The starting design was a nanobody directed at the mRNA interferase YafQ from Polynucleobacter. Residues are numbered sequentially along each chain, not by an antibody scheme.

Target sequence: MLVPITSTQYGKDFKRIVQSPKFNHSEYLVVLSLLIAGKALPAKYTNHSLIGTYKDFWDCHITNDCVLIYRIIEKELYLVRIGTHSEVFKK

Starting nanobody: QVQLVETGGGLVQPGGSLRLSCTASGFTFSDYFTTWYRQAPGKQRELVAVIGGNSSITNYTDSVRGRFTISRDNTKNMVYLQMNSLKPEDTAVYYCNVIGDDSWGQGTQVTVSS

This is the structural model for those sequences.
Amino acid sequence: MLVPITSTQYGKDFKRIVQSPKFNHSEYLVVLSLLIAGKALPAKYTNHSLIGTYKDFWDCHITNDCVLIYRIIEKELYLVRIGTHSEVFKK
Amino acid sequence: QVQLVETGGGLVQPGGSLRLSCTASGFTFSDYFTTWYRQAPGKQRELVAVIGGNSSITNYTDSVRGRFTISRDNTKNMVYLQMNSLKPEDTAVYYCNVIGDDSWGQGTQVTVSS
């Protein structure tokens, strides 16, 4: 079991996205349970590693409108960002 | 607004049992991952157990596996931690929370001592 670690920014992100009518609680719970268990994500979640600013981080799509950025170091699961693509990768 | 209240702590002998309860207002537990954490004096807060919102998906830290059971009653909107075979090292303040929330309640004290 990985230890989930959240940041203040993740807390703000989560508060925002959970209020969206497009947020899918069921898919979020599936993705998070697999990550906490240290298991691979099914292909439907389009999991991939990131480059650039988020080098060594992972991106998965809980749904088309909901991206999760995370990082695993040892036995810790860092939940970094969650939200729409524009919210998470905002430039 | 989310409010979480922990109850059920107390003083118990080694080998004894306690059942902790987590009640919430402002949300439904089945929509979230609910976690139990504990913090002993002078130690960092540590994860104890986690339960998924709409399933029997559960996990535990190694030190409590096989002794503690996290569960949920969706009809009462409550989450529980059944603690069996308690040891002195289980002495701590126990907190419940949901993954994503950054506020913490007062917790409930568990003391395991002869």
């Amino acid at each position: 079991m990985l230890v989930p670690i959240t940041s203040t920014q993740y807390g703000k992100d989560f508060k925002r996205i959970v209020q969206s009518p497009k947020f899918n609680h069921s898919e979020y719970l599936v993705v998070l349970s697999l990550l906490i268990a240290g298991k691979a994500l099914p292909a439907k979640y389009t999991n991939h590693s990131l480059i650039g600013t988020y080098k060594d981080f992972w991106d998965c799509h809980i749904t088309n409108d909901c991206v999760l950025i995370y990082r695993i170091i040892e036995k810790e699961l860092y939940l970094v960002r969650i939200g729409t693509h524009s919210e998470v990768f905002k430039k | 607004q989310v409010q979480l209240v922990e109850t059920g702590g107390g003083l118990v002998q080694p080998g004894g049992s306690l059942r902790l309860s987590c009640t919430a207002s402002g949300f439904t537990f089945s929509d979230y991952f609910t976690t139990w954490y504990r913090q002993a004096p002078g130690k960092q807060r540590e994860l104890v157990a986690v339960i998924g919102g709409n399933s029997s998906i559960t996990n535990y830290t190694d030190s409590v596996r096989g002794r503690f059971t996290i569960s949920r009653d969706n009809t009462k909107n409550m989450v529980y931690l059944q603690m069996n075979s308690l040891k002195p090292e289980d002495t701590a303040v126990y907190y419940c929370n949901v993954i994503g929330d950054d506020s913490w309640g007062q917790g409930t004290q568990v003391t395991v001592s002869s």

The nanobody lay across a partly helical face of the target. In CDR1, Asp31 met target His25, Tyr32 lay against target Phe14 and Val18, and Phe33 covered target Leu29, Leu32, Ser33 and Ile36. Toward the target's N-terminus, framework Leu47 touched Val3 and Pro4, and CDR2 Asn59 touched Met1. Ile99 of CDR3 bridged target Pro4 and Leu32. All structures and binding effects described here were computed, and none was measured.

## Trial 1: position 31

Asp31Tyr, in CDR1, produced a large predicted gain and became the baseline. The aspartate had reached only target His25, whereas tyrosine also covered Val18, suggesting that a broad ring suited this partly nonpolar patch better than a short acid. Binder Tyr32 gave up target Val18, while binder Phe33 and Ile57 gained target Tyr28 and Leu29, respectively.

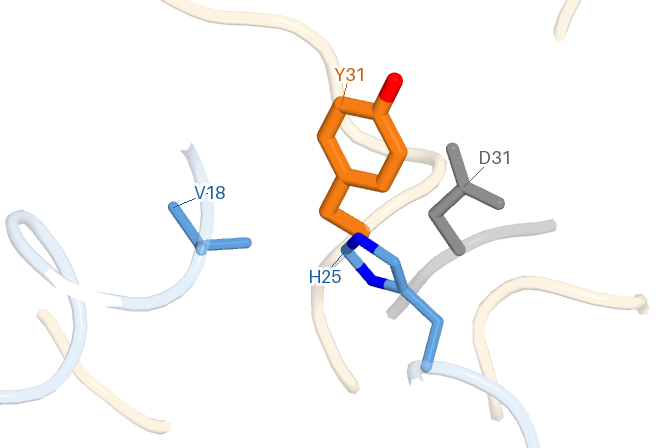
Asp31Tyr beside target Val18 and His25, with the old side chain gray, the new one orange and target residues blue. Throughout, dashed lines are the polar contacts of just the one model drawn; some don't hold up in repeat predictions, and the text doesn't count them.

## Trial 2: positions 33 and 100

Phe33Ser/Gly100Leu underperformed badly in silico and was discarded. No reliable pose emerged. The pair removed the CDR1 ring covering target Tyr28, Leu29, Leu32 and Ser33, and added bulk where CDR3 skimmed target Thr6, Tyr10 and Gly11. Either change could have been responsible.

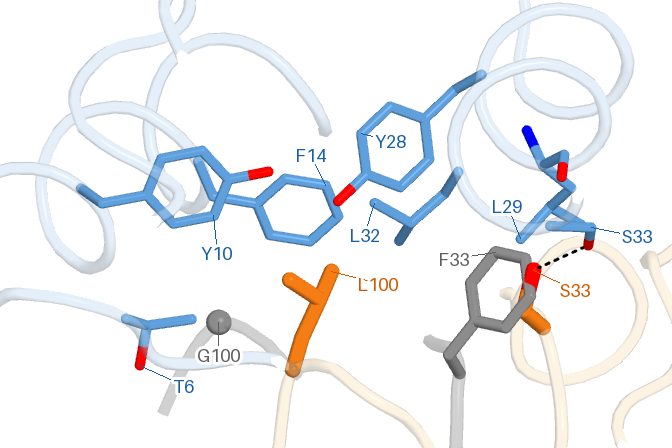
Phe33Ser/Gly100Leu with target Thr6, Tyr10, Phe14, Tyr28, Leu29, Leu32 and Ser33.

## Trial 3: positions 57 and 59

With Ile57Glu/Asn59Tyr, both in CDR2, predicted affinity fell steeply and the baseline stood. Isoleucine had rested against target Leu29 and asparagine against Met1, but the variant could not be placed with confidence. A charge beside leucine or a bulky ring beside methionine may have interfered.

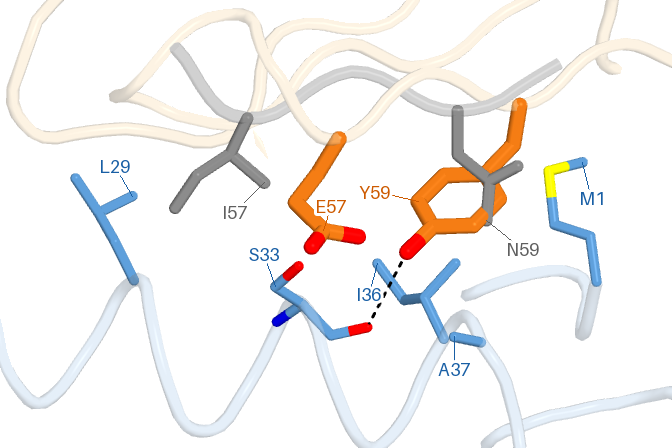
Ile57Glu/Asn59Tyr with target Met1, Leu29, Ser33, Ile36 and Ala37.

## Trial 4: position 57

Ile57Gly outperformed the baseline in silico and was carried forward. It exchanged packing against target Leu29 for a faint contact with target Ser33, which does not itself explain a gain. Removing the branched side chain may have let CDR2 settle more easily against the helix.

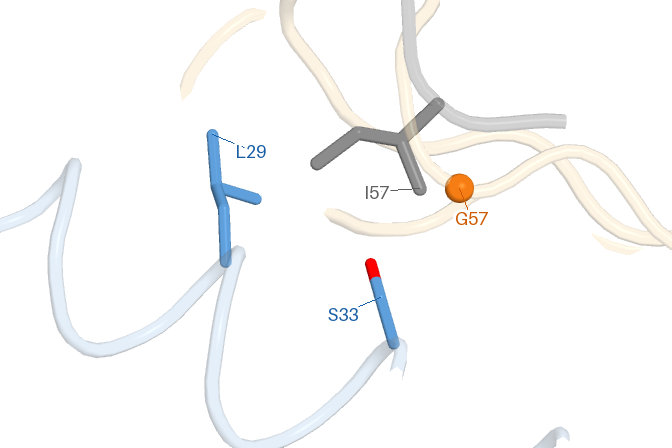
Ile57Gly near target Leu29 and Ser33.

## Trial 5: positions 30 and 32

The CDR1 pair Ser30Thr/Tyr32Phe was predicted to bind more weakly and was not kept. The backbone hydrogen bond from Ser30 to target His25 disappeared, and threonine only grazed target Leu29. Phe32 retained target Phe14 and picked up Val18, which binder Tyr31 lost. Binder Phe33 left target Tyr28, and binder Val50 moved from target Ile36 to Met1. Together, these modest substitutions apparently shifted the wider interface.

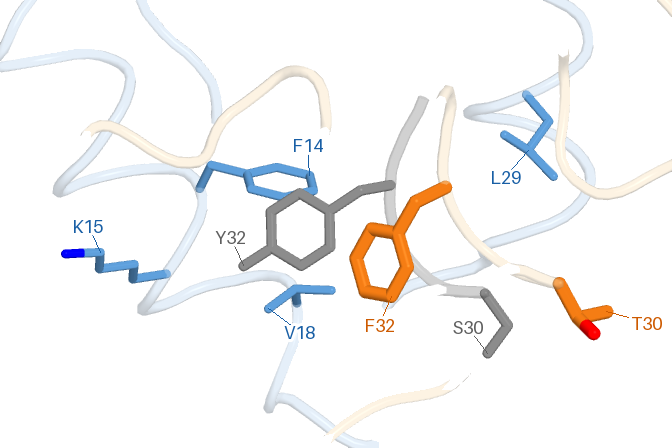
Ser30Thr/Tyr32Phe with target Phe14, Lys15, Val18 and Leu29.

## Trial 6: position 100

Gly100Leu alone caused a large predicted loss and was rejected. The CDR3 glycine had lightly touched target Thr6, Tyr10, Gly11 and Phe14. Leucine pressed against Phe14 and made a backbone hydrogen bond to Thr6, but binder Phe33 lost target Tyr28 and binder Asn54 lost target Leu29. The added bulk may have pushed the other loops out of place.

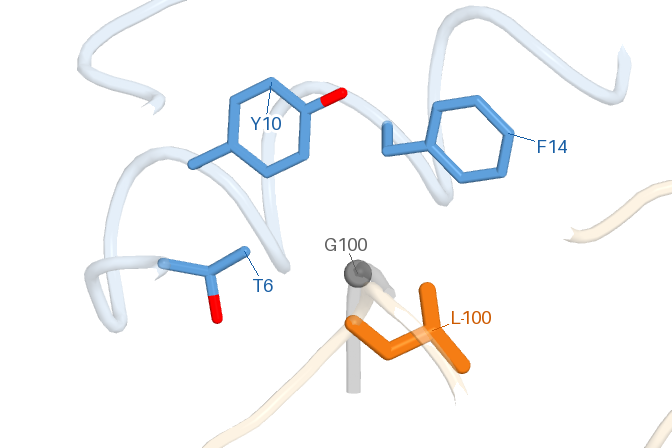
Gly100Leu beside target Thr6, Tyr10 and Phe14.

## Trial 7: positions 53 and 101

Gly53Pro/Asp101Ile was predicted to bind much more tightly and became the baseline. Proline in CDR2 brushed target Leu29 just as glycine had, and neither residue at CDR3 position 101 held a stable target contact. Binder Phe33 lost target Ser33, and binder Asn54 lost Leu29, so the contacts left the gain unexplained. Proline may have stiffened its loop, or removing the charge may have helped, but the mutations were never separated.

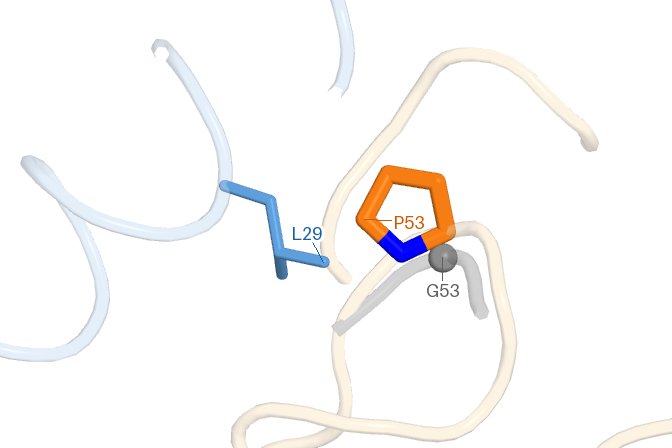
Gly53Pro beside target Leu29.

## Trial 8: position 56

Ser56Arg left predicted affinity essentially unchanged and was not adopted. Serine at this CDR2 site had scarcely reached target Leu29, whereas arginine lay against it. The contact may have been too peripheral to repay the cost of ordering a long, flexible side chain.

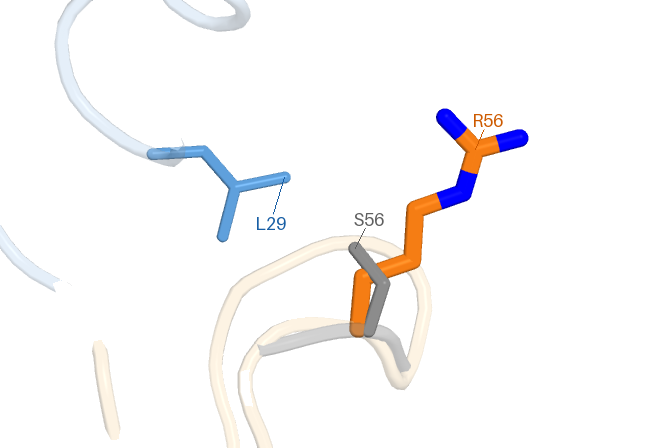
Ser56Arg beside target Leu29.

## Trial 9: position 33

Phe33His underperformed in silico, so CDR1 kept its phenylalanine. Histidine preserved contact with target Leu29 and Leu32 and formed a hydrogen bond to target Ser33, but no longer reached Tyr28 or Ile36. The polar bond evidently did not make up for poorer coverage of this largely hydrophobic helix face.

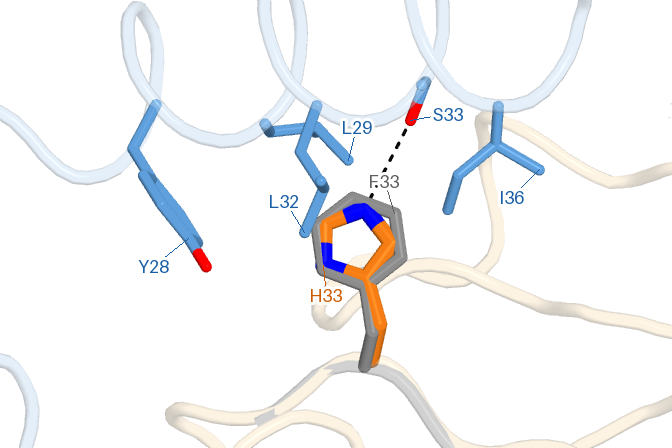
Phe33His with target Tyr28, Leu29, Leu32, Ser33 and Ile36.

## Trial 10: position 100

Predicted affinity dropped sharply with Gly100Asn, which was discarded. Where glycine had skimmed target Thr6, Tyr10 and Gly11, asparagine lay against Tyr10 and Phe14 and hydrogen-bonded to Tyr28. As with leucine, new contacts accompanied a loss, pointing to limited room beneath CDR3 regardless of polarity.

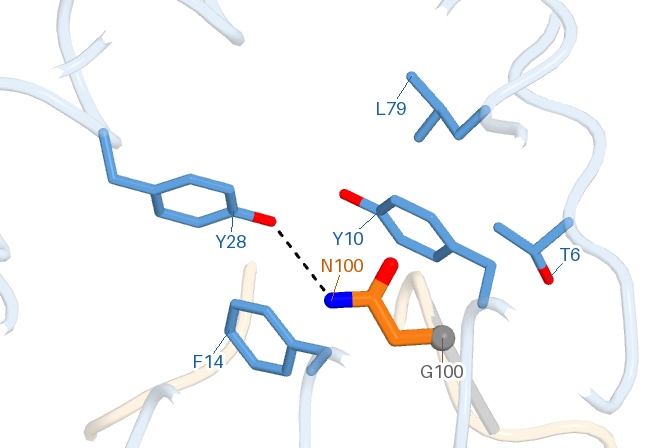
Gly100Asn with target Thr6, Tyr10, Phe14, Tyr28 and Leu79.

## Trial 11: position 52

Gly52Tyr brought a large predicted loss and was set aside. This CDR2 glycine had made a glancing contact with target Leu29, and the tyrosine variant had no dependable pose. A ring probably could not fit where the loop passed the helix.

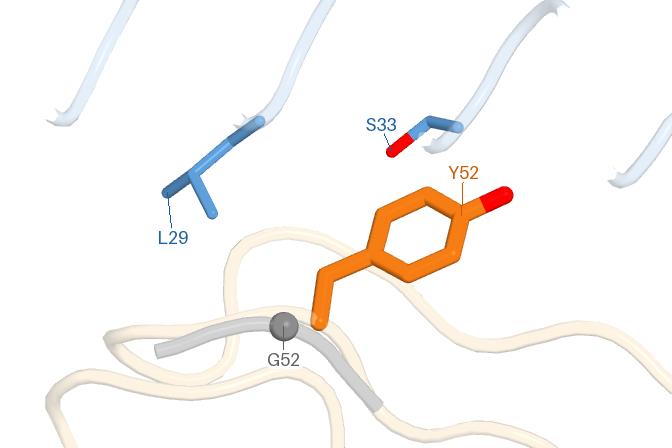
Gly52Tyr near target Leu29 and Ser33.

## Trial 12: position 100

The Gly100Arg variant was predicted to bind far more weakly than the baseline, which stayed in place. Its position on the target was uncertain, so new contacts could not be assigned. A long, charged side chain was presumably too much for the space beside target Thr6, Tyr10 and Gly11.

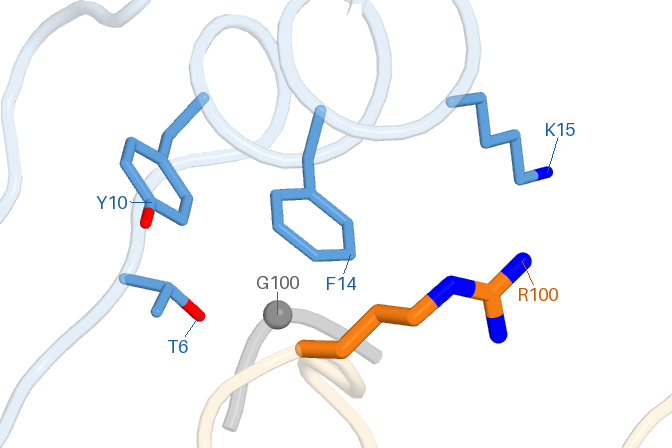
Gly100Arg with target Thr6, Tyr10, Phe14 and Lys15.

## Trial 13: position 100

Gly100Ala performed on a par with the baseline in silico, and glycine was retained. The methyl group nestled against target Tyr10 and Phe14, replacing glycine's light contacts. Alongside leucine, asparagine and arginine, this suggested a size limit: a methyl fitted, though without predicted benefit, and the larger groups did not.

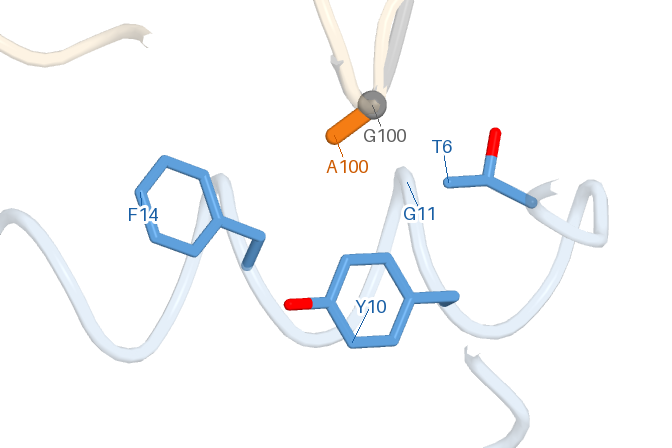
Gly100Ala with target Thr6, Tyr10, Gly11 and Phe14.

## Trial 14: position 50

Val50Asn, in CDR2, lowered predicted affinity substantially and was rejected. Asparagine touched target Ile36 as valine had, and binder Asn59 gained target Ala37. The likely cost was chemical, since an amide held against isoleucine gives up water without finding a hydrogen-bonding partner in that side chain.

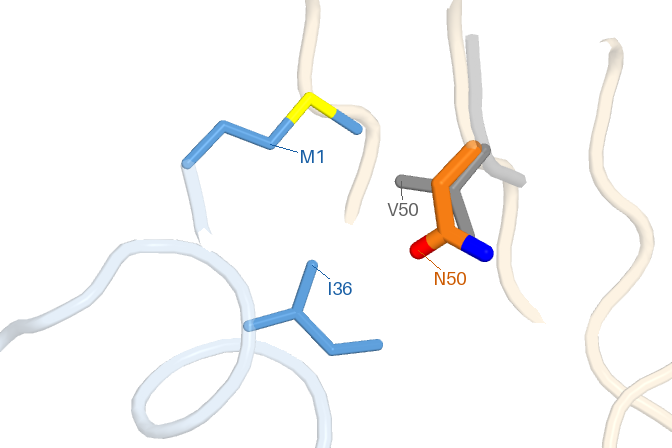
Val50Asn beside target Met1 and Ile36.

## Trial 15: position 31

Tyr31Asp, a return to the starting CDR1 residue, strongly underperformed in silico and was dropped. Tyrosine had spanned target Val18 and His25, while aspartate now touched only Val18. This mirrored the first trial and again suggested that a small, charged group matched the patch poorly.

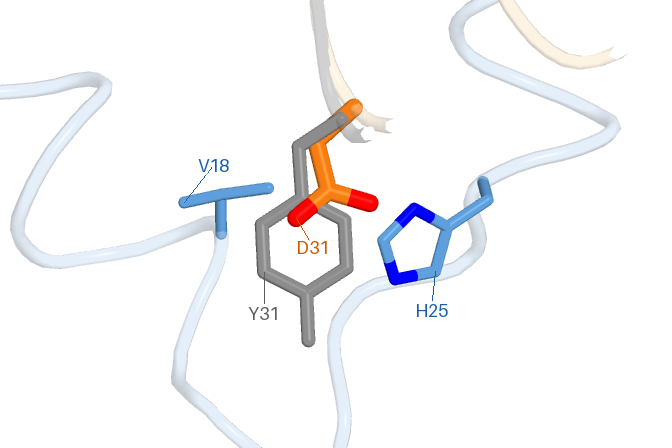
Tyr31Asp beside target Val18 and His25.

## Trial 16: position 31

Tyr31Leu gave no appreciable predicted gain or loss, so tyrosine remained. Leucine kept target Val18 but not His25. Elsewhere, binder Thr28 formed a hydrogen bond to target Gln19, and binder Tyr37 reached target Val3. Hydrophobic contact with Val18 may have mattered more than aromaticity, although these additions could also have compensated.

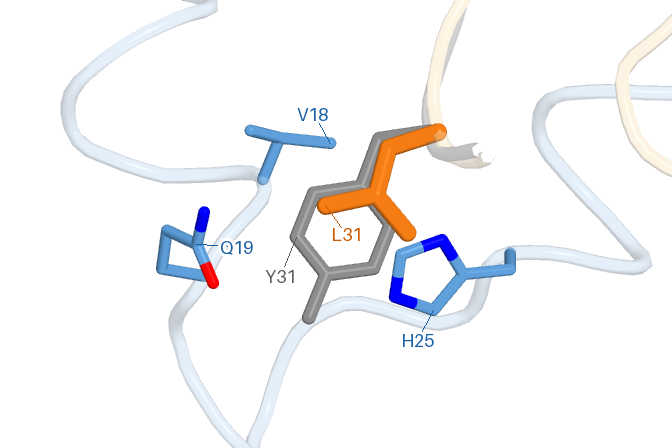
Tyr31Leu with target Val18, Gln19 and His25.

## Trial 17: positions 33 and 57

A large predicted loss followed Phe33Ile/Gly57Ala, and neither mutation was kept. In CDR1, isoleucine held target Tyr28, Leu29 and Leu32 but fell short of Ile36. In CDR2, alanine rested on target Leu29, which glycine had only brushed. Binder Tyr31, Leu47 and Val50 lost target His25, Val3 and Ile36, respectively. The shorter reach at position 33, the added methyl at 57, or both may have unseated the nanobody.

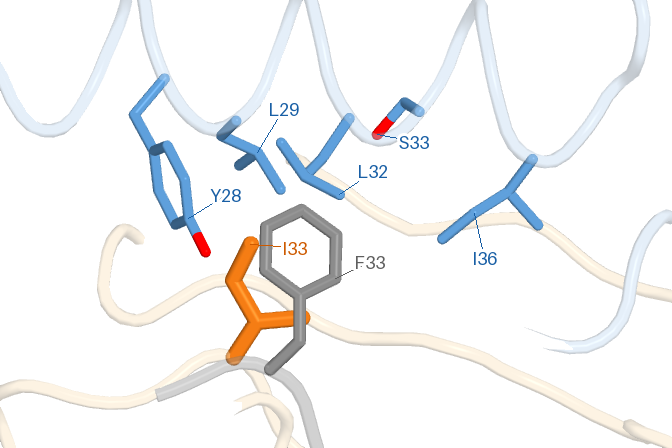
Phe33Ile with target Tyr28, Leu29, Leu32, Ser33 and Ile36.

## Trial 18: position 59

With Asn59Trp, predicted affinity fell markedly, and the baseline was kept. The CDR2 asparagine had lain against target Met1, but the variant yielded no trustworthy pose. The indole was probably too large for this site, a reading consistent with the earlier pair containing tyrosine here.

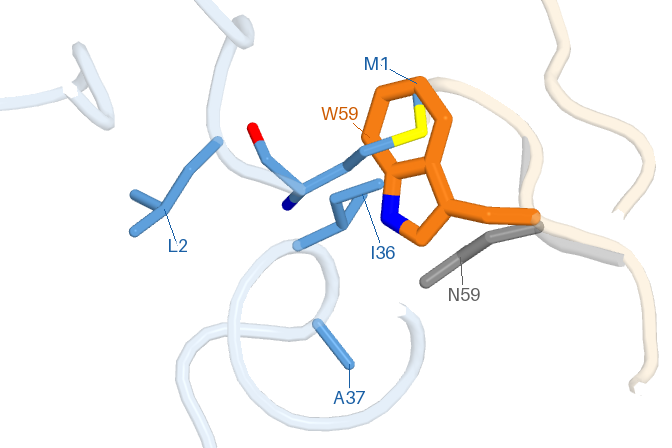
Asn59Trp, with the variant laid onto the earlier design's pose, near target Met1, Leu2, Ile36 and Ala37.

## The resulting design

The best design was that of trial 7, carrying Asp31Tyr/Gly53Pro/Ile57Gly/Asp101Ile. It far outperformed the start in silico, and its interface was predicted with confidence.

Final nanobody: QVQLVETGGGLVQPGGSLRLSCTASGFTFSYYFTTWYRQAPGKQRELVAVIGPNSSGTNYTDSVRGRFTISRDNTKNMVYLQMNSLKPEDTAVYYCNVIGIDSWGQGTQVTVSS

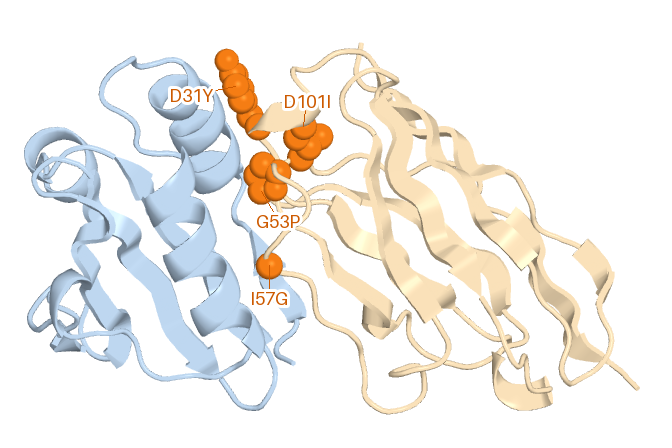
The whole final complex, with the target pale blue, the binder pale orange and side chains that differ from the start as orange spheres.

## What the target asks of a binder

The predictions favored hydrophobic coverage of the target's helices. Binder position 33 was best served by phenylalanine, spanning target Tyr28, Leu29, Leu32 and Ile36, and position 50 by nonpolar valine against Ile36. Position 31 favored tyrosine or leucine over target Val18. Binder Tyr32 against target Phe14, Leu47 against Met1 and Val3, and Ile99 against Pro4 and Leu32 also carried the interface, though none was varied alone.

Around these contacts, the predictions favored small residues: glycine at binder positions 52 and 57, glycine or alanine at 100, and asparagine rather than a large aromatic at 59, beside target Met1. Pro53 and Ile101 were favored as a pair. The calculations argued against aspartate at 31, polar replacements at 33 and 50, and added bulk at 52, 59 and 100. An extra contact or hydrogen bond was not by itself a sign of tighter predicted binding.